# Design review: a minibinder against an NlpC/P60 domain protein

The target, an NlpC/P60 domain-containing protein from Sphingomonadales: MSVVAAAALRAVGTRFRLHGRGADGLDCVGLVALALQAGGHRGVVPTGYALRGGDVAMLDRMLVRVVGAAEPGDVLLMAVGPGQFHLGIRTAGGFVHADAGLRRVVERPGMPPWPLIGVWRMET

The 69-residue starting binder: QKYSADFSFKLSLKVMKESGVDIKDVSQQHFGEILSDYASKNPDVDAVWDSLSDDEFKALFKRVKEELN

Here is the predicted structure of the unmutated complex.
Amino acid sequence: MSVVAAAALRAVGTRFRLHGRGADGLDCVGLVALALQAGGHRGVVPTGYALRGGDVAMLDRMLVRVVGAAEPGDVLLMAVGPGQFHLGIRTAGGFVHADAGLRRVVERPGMPPWPLIGVWRMET
Amino acid sequence: QKYSADFSFKLSLKVMKESGVDIKDVSQQHFGEILSDYASKNPDVDAVWDSLSDDEFKALFKRVKEELN
Repeated sequence: MSVVAAAALRAVGTRFRLHGRGADGLDCVGLVALALQAGGHRGVVPTGYALRGGDVAMLDRMLVRVVGAAEPGDVLLMAVGPGQFHLGIRTAGGFVHADAGLRRVVERPGMPPWPLIGVWRMET
Repeated sequence: QKYSADFSFKLSLKVMKESGVDIKDVSQQHFGEILSDYASKNPDVDAVWDSLSDDEFKALFKRVKEELN
């Protein structure tokens, strides 16, 4: 049972807030940071515009790139539009992400409907 | 507090125009992010979007995108 996935699932229903990092609101980076921290990650959470401004490689510095199928607790990077990237956490039933269109954290069944750029996993 | 559909639409138009982002490049996700950023800086109008149902918010995005295209 992934502690990271469990933490992401506990965050379902949290309000979406750009730059949000806590119970009063999360964005996609905030959700991933919260879930990884619950799993024991001690690293610095990326600030604001890094993933939007093309600092996609920040995940490579923080986590291990997965070759193969995503497993519960893995971090997903998705392309959701031109120059627009999004993060989520793989779960047994799908993935959890901070959905700005729905204005809250949700679990969506199955794999993401957007092109998957890559999958990362926390070192144990 | 409930806001009229016209007020919500006009405010959303203003915010999207001020963002400087080309509307052709705006997904539903990006729309929500831009409005959330504005609401965090303008708490008096946070309820404009927060009070909308999911369907109403999707319809708002569609209307704004049609207007700005």

The site comprised target residues Arg15 to Leu18, Arg52, the region around Gln84, and a strand-loop-strand segment ending in Arg103 and Arg104. All structures and effects reported here were computed predictions, not measurements.

Each variant edited the best binder so far, called the reference.

## Variant 1

The edits were Gln29 to Thr, Gly32 to Glu and Leu52 to Glu. Binder Gln29 had touched target Asp99 and hydrogen-bonded to Ala100's backbone, Gly32 had grazed target Ala100, and Leu52's backbone had bonded to target Arg103.

The prediction marked the set as strongly affinity-reducing. No reliable pose emerged; threonine may have been too short to replace glutamine.

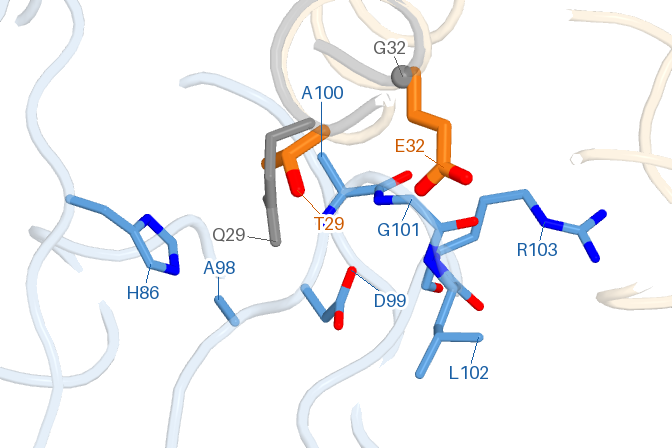
Gln29 to Thr and Gly32 to Glu, overlaid on the reference pose near target Ala100, with old side chains gray, new ones orange and target residues blue. Dashes in these pictures mark polar contacts in a single prediction; the text goes by what most predictions agree on, which may be fewer bonds.

## Variant 2

Gln29 went to Val, Asp50 to Arg, Leu52 to Gly and Phe57 to Lys. On the target, Asp50 had paired with Arg15, and Phe57 had rested against Gly101 and Arg103.

With these edits, predicted affinity fell sharply. The binder's placement was uncertain, but target arginines plausibly repelled the added positive charges.

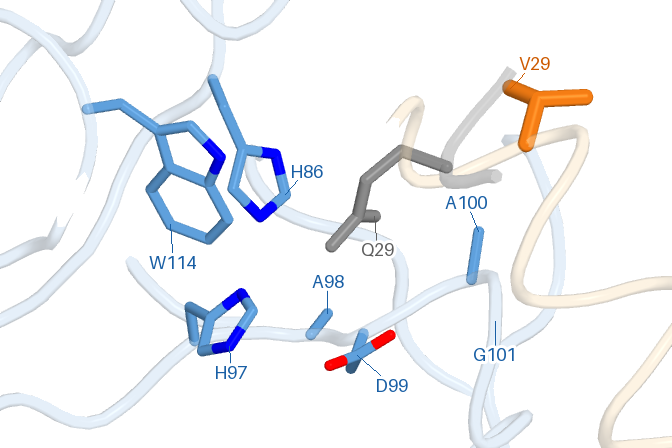
Gln29 to Val, near target Asp99 and Ala100.

## Variant 3

This variant changed Ser27 to Arg, Ser40 to Gly and Asp46 to Ala. Ser27 had hydrogen-bonded to target Gln84, Asp46 had salt-bridged target Arg15 and Arg17, and Ser40 had no lasting partner.

The edits were expected to weaken binding. Arg27 only brushed target Val80, Ala46 made no steady contact, and binder Gln29 lost its hold. These losses probably outweighed new contacts from binder Gln28 and Trp49.

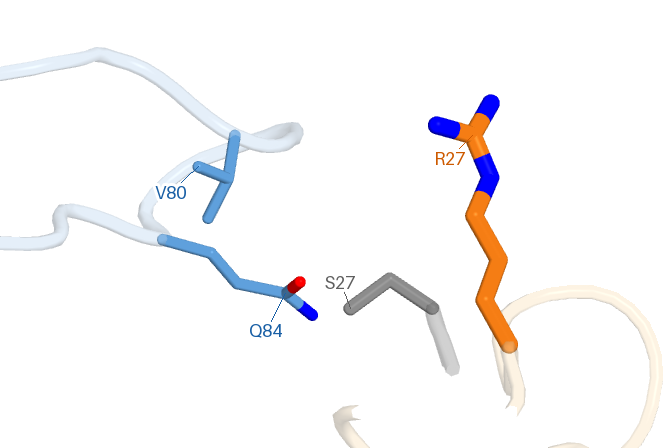
Ser27 to Arg, near target Val80 and Gln84.

## Variant 4

Gln29, which had lain against target Asp99, went to Asp, and the noncontacting Ser40 to Lys.

The computed call was much weaker binding than the reference. No pose was dependable, though an acid beside target Asp99 would likely have been repelled.

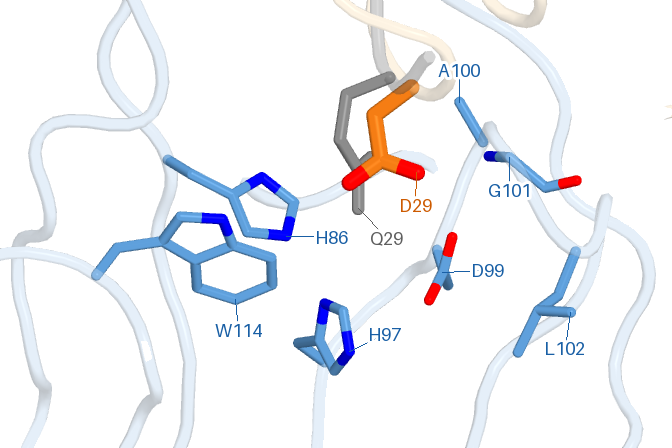
Gln29 to Asp, overlaid on the reference pose near target Asp99.

## Variant 5

The edits were Ser27 to Asp, Gln29 to Asn, His30 to Phe and Gly32 to Ala. Ser27 and His30 had both hydrogen-bonded to target Gln84.

So edited, the binder was predicted to be a looser partner. Asp27 and Phe30 engaged target Arg52, Ala32 met target Ala100, and Asn29 bonded to target Gly101's backbone. These contacts apparently substituted poorly for the original hydrogen bonds.

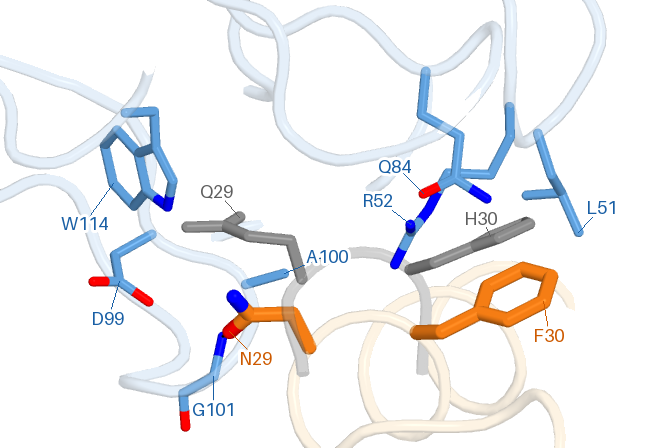
Gln29 to Asn and His30 to Phe, near target Arg52, Gln84 and Gly101.

## Variant 6

Glu33 went to Arg, Ala39 to Lys, Ser53 to Asn and Phe57 to Ile. Glu33 had touched target Phe16 and Ala100 and paired with target Arg52; Ser53's backbone had bonded to target Arg103.

For predicted binding, the combination was highly detrimental. It gave no trustworthy pose, and charge reversal near target Arg52 was one possible cause.

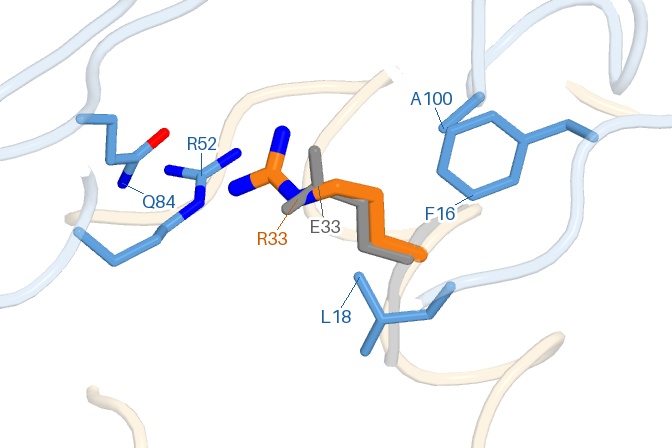
Glu33 to Arg, overlaid on the reference pose near target Phe16 and Arg52.

## Variant 7

This variant changed Ser27 to Asn, Ser53 to Arg, Asp54 to Arg and Phe57 to Trp. Asp54 had touched target Leu102 and salt-bridged target Arg103 and Arg104.

The edits were modelled as strongly affinity-reducing. The complex was left unresolved; the new arginines probably turned attraction into repulsion.

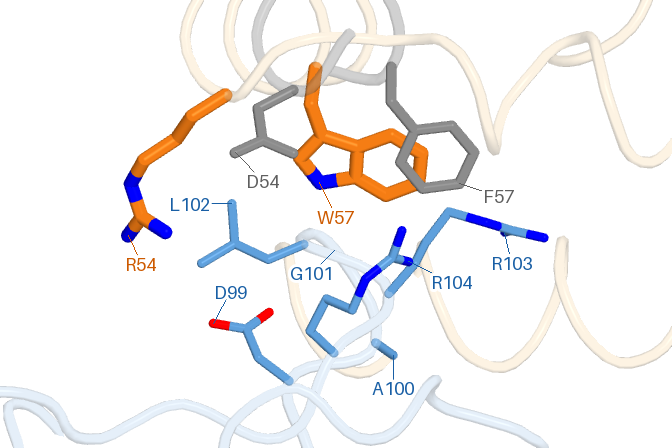
Asp54 to Arg and Phe57 to Trp, near target Arg103 and Arg104.

## Variant 8

The edits were Gln29 to Val, Gly32 to Pro, Ser40 to Glu and Asp50 to Ser. Gln29 and Gly32 had faced target Ala100, and Asp50 target Arg15.

With them, computed affinity dropped steeply. No credible pose remained. Besides the loss of polar side chains, proline may have distorted the binder's second helix.

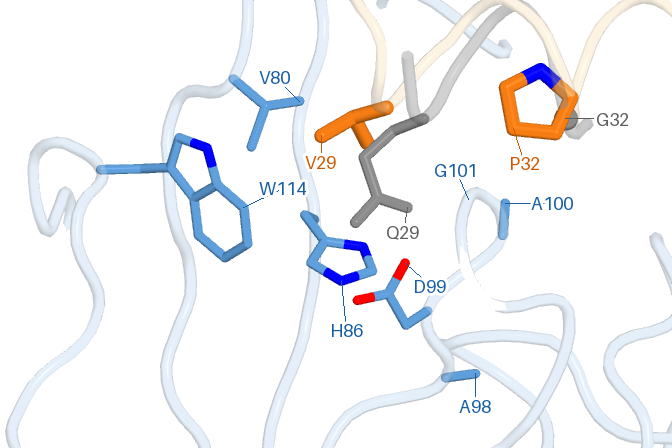
Gln29 to Val and Gly32 to Pro, near target Ala100.

## Variant 9

Glu33, which had reached target Phe16, Ala100 and Arg52, went to Asp. Binder Leu52, a backbone partner of target Arg103, went to Ser.

The pair was expected to weaken binding. Asp33 kept the salt bridge and touched target Leu18, but the pose shifted, Ser52 merely skimmed target Leu102, and binder Gln29 left target Ala100. Preserving charge seemed insufficient.

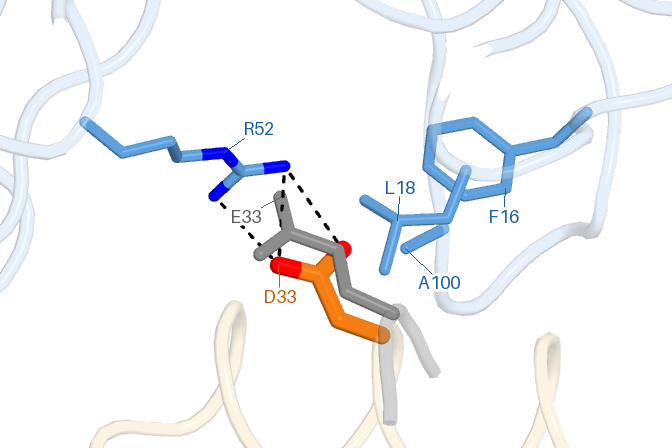
Glu33 to Asp, near target Leu18 and Arg52.

## Variant 10

Ser27 went to Phe, Gln29 to Asn and Ser36 to Asp. Ser36 had sat against target Phe16 and bonded to target Leu18's backbone.

The predicted call was greatly weakened binding relative to the reference. No firm placement followed, perhaps because all the edits disturbed hydrogen-bonding positions.

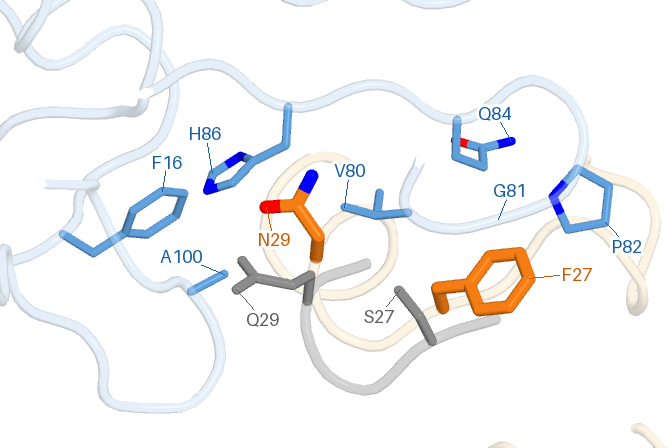
Gln29 to Asn and Ser27 to Phe, near target Gln84 and Ala100.

## Variant 11

The edits were Glu33 to Lys, Leu52 to Val and Phe57 to Leu. Glu33 had paired with target Arg52, while the others had contacted target Arg103.

Built in, these edits made a far looser predicted partner. Without a dependable pose, charge reversal and the lost aromatic ring both remained plausible causes.

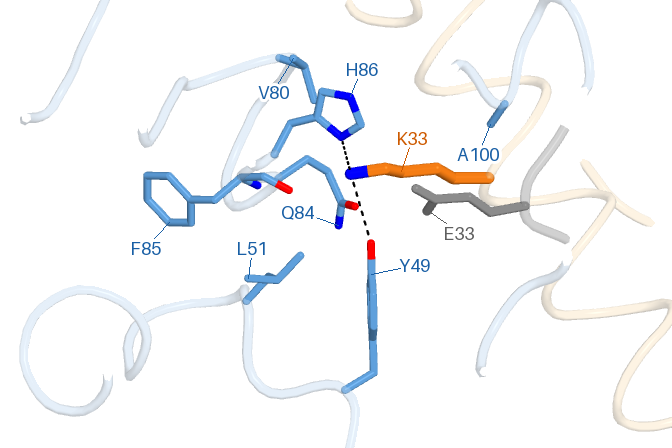
Glu33 to Lys, with target Gln84 and Ala100.

## Variant 12

Gln28 went to Asn, Gly32 to Asp, Ser53 to Asn and Phe57 to Glu. Gln28 and Phe57 had both leaned on target Gly101.

As far as modelled binding went, this was severely detrimental. The binder found no convincing position; acids, which are costly to bury, may have suited that loop poorly.

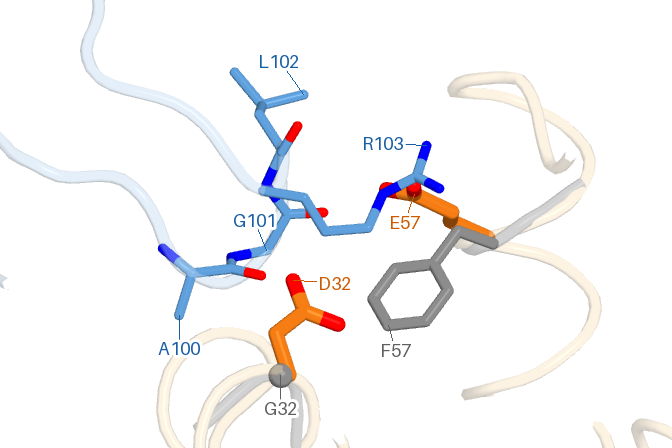
Phe57 to Glu and Gly32 to Asp, overlaid on the reference pose near target Gly101.

## Variant 13

This variant changed Ser8 to Pro, His30 to Gln, Ser36 to Met and Phe61 to Leu. His30 had contacted target Gln84, and Ser36 target Phe16 and Leu18; the others had no steady partners.

The prediction marked the set as affinity-enhancing, and it became the reference. Met36 lay against target Phe16, Arg17 and Arg103, while Gln30 grazed target Gln84 and binder Glu33 lost its salt bridge. Methionine's long nonpolar chain plausibly added packing, although no edit was tested alone.

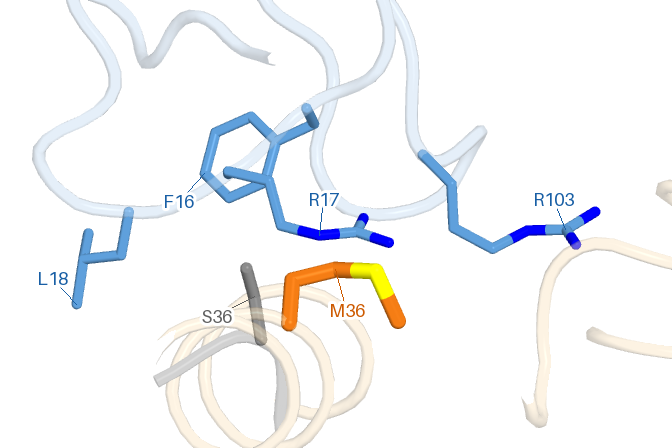
Ser36 to Met, near target Phe16, Arg17 and Arg103.

## Variant 14

Gln1 went to Met, Lys10 to Glu and Ser12 to Ala. None had steadily touched the target.

With these edits, predicted affinity rose, and they were carried forward. The new residues also lacked contacts, leaving the gain without a direct explanation. Binder Asp25 and Ser27 gained hydrogen bonds to target Gln84 while other contacts lapsed, suggesting an indirect adjustment.

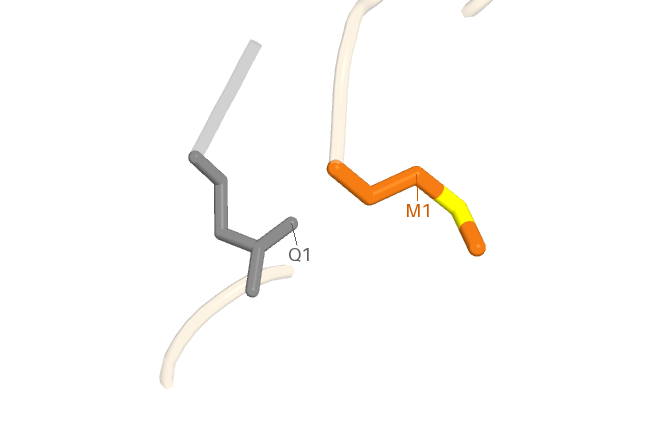
Gln1 to Met, with the old binder overlaid on the new pose and no target residue nearby.

## Variant 15

Ser27 and Gln29 both went to Asp. Ser27 had engaged target Val80 and Gln84; Gln29 had touched target His86 and bonded to the backbone of target Ala98 and Ala100.

The edits were expected to weaken binding. Asp27 lost contact, and Asp29 bonded to target Gly101's backbone but sat near target Asp99. Repulsion and lost bonds to target Gln84 probably both contributed.

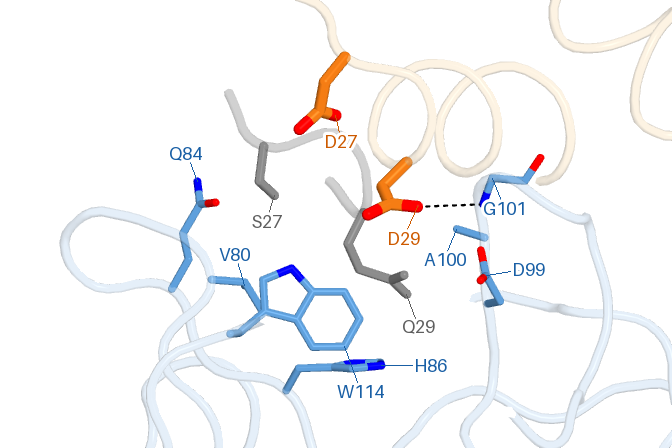
Gln29 to Asp and Ser27 to Asp, near target Gln84 and Asp99.

## Variant 16

Val15 went to Ile in the binder's first helix, and Gln28 to Glu in its second. Neither had a steady target contact in the reference.

The computed call was improved binding, and both edits were kept. Glu28 only brushed target Gly101 and Ile15 had no target partner, so contacts did not explain the gain.

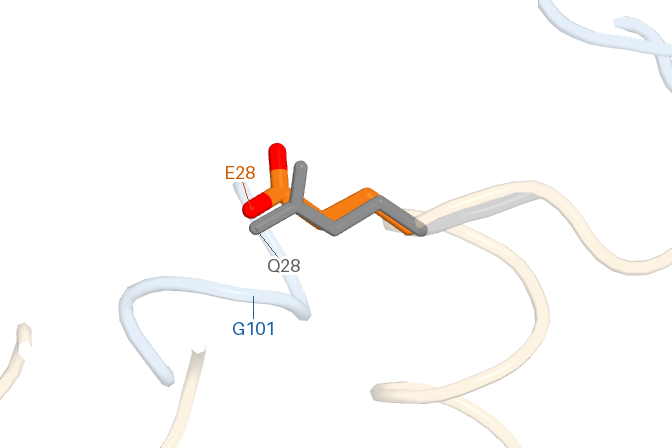
Gln28 to Glu, near target Gly101.

## What the target favored

Variant 16, which inherited the edits of variants 13 and 14, was best overall, with a confident pose and far better predicted binding than the start.

Its sequence: MKYSADFPFELALKIMKESGVDIKDVSEQQFGEILMDYASKNPDVDAVWDSLSDDEFKALLKRVKEELN

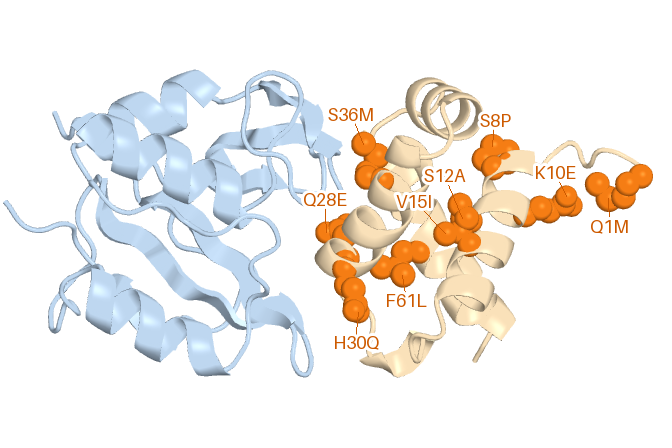
The final complex, with the target pale blue, the binder pale orange and changed side chains as orange spheres.

The predictions favored neutral hydrogen-bonding side chains on the binder: Ser27 and Gln30 facing target Gln84, and Gln29 reaching the backbone of target Ala98 and Ala100. They favored packing by binder Glu33 and Met36 over target Phe16, and by aromatic Phe57 against target Gly101 and Arg103. Binder acids at 46, 50 and 54 matched target Arg15, Arg17, Arg103 and Arg104, while the binder backbone at 52 and 53 held target Arg103.

The predictions disfavored every variant that shortened binder Gln29, replaced Ser27, Leu52 or Phe57, or turned an interface acid basic. Because edits always came in groups, these preferences remained inferences.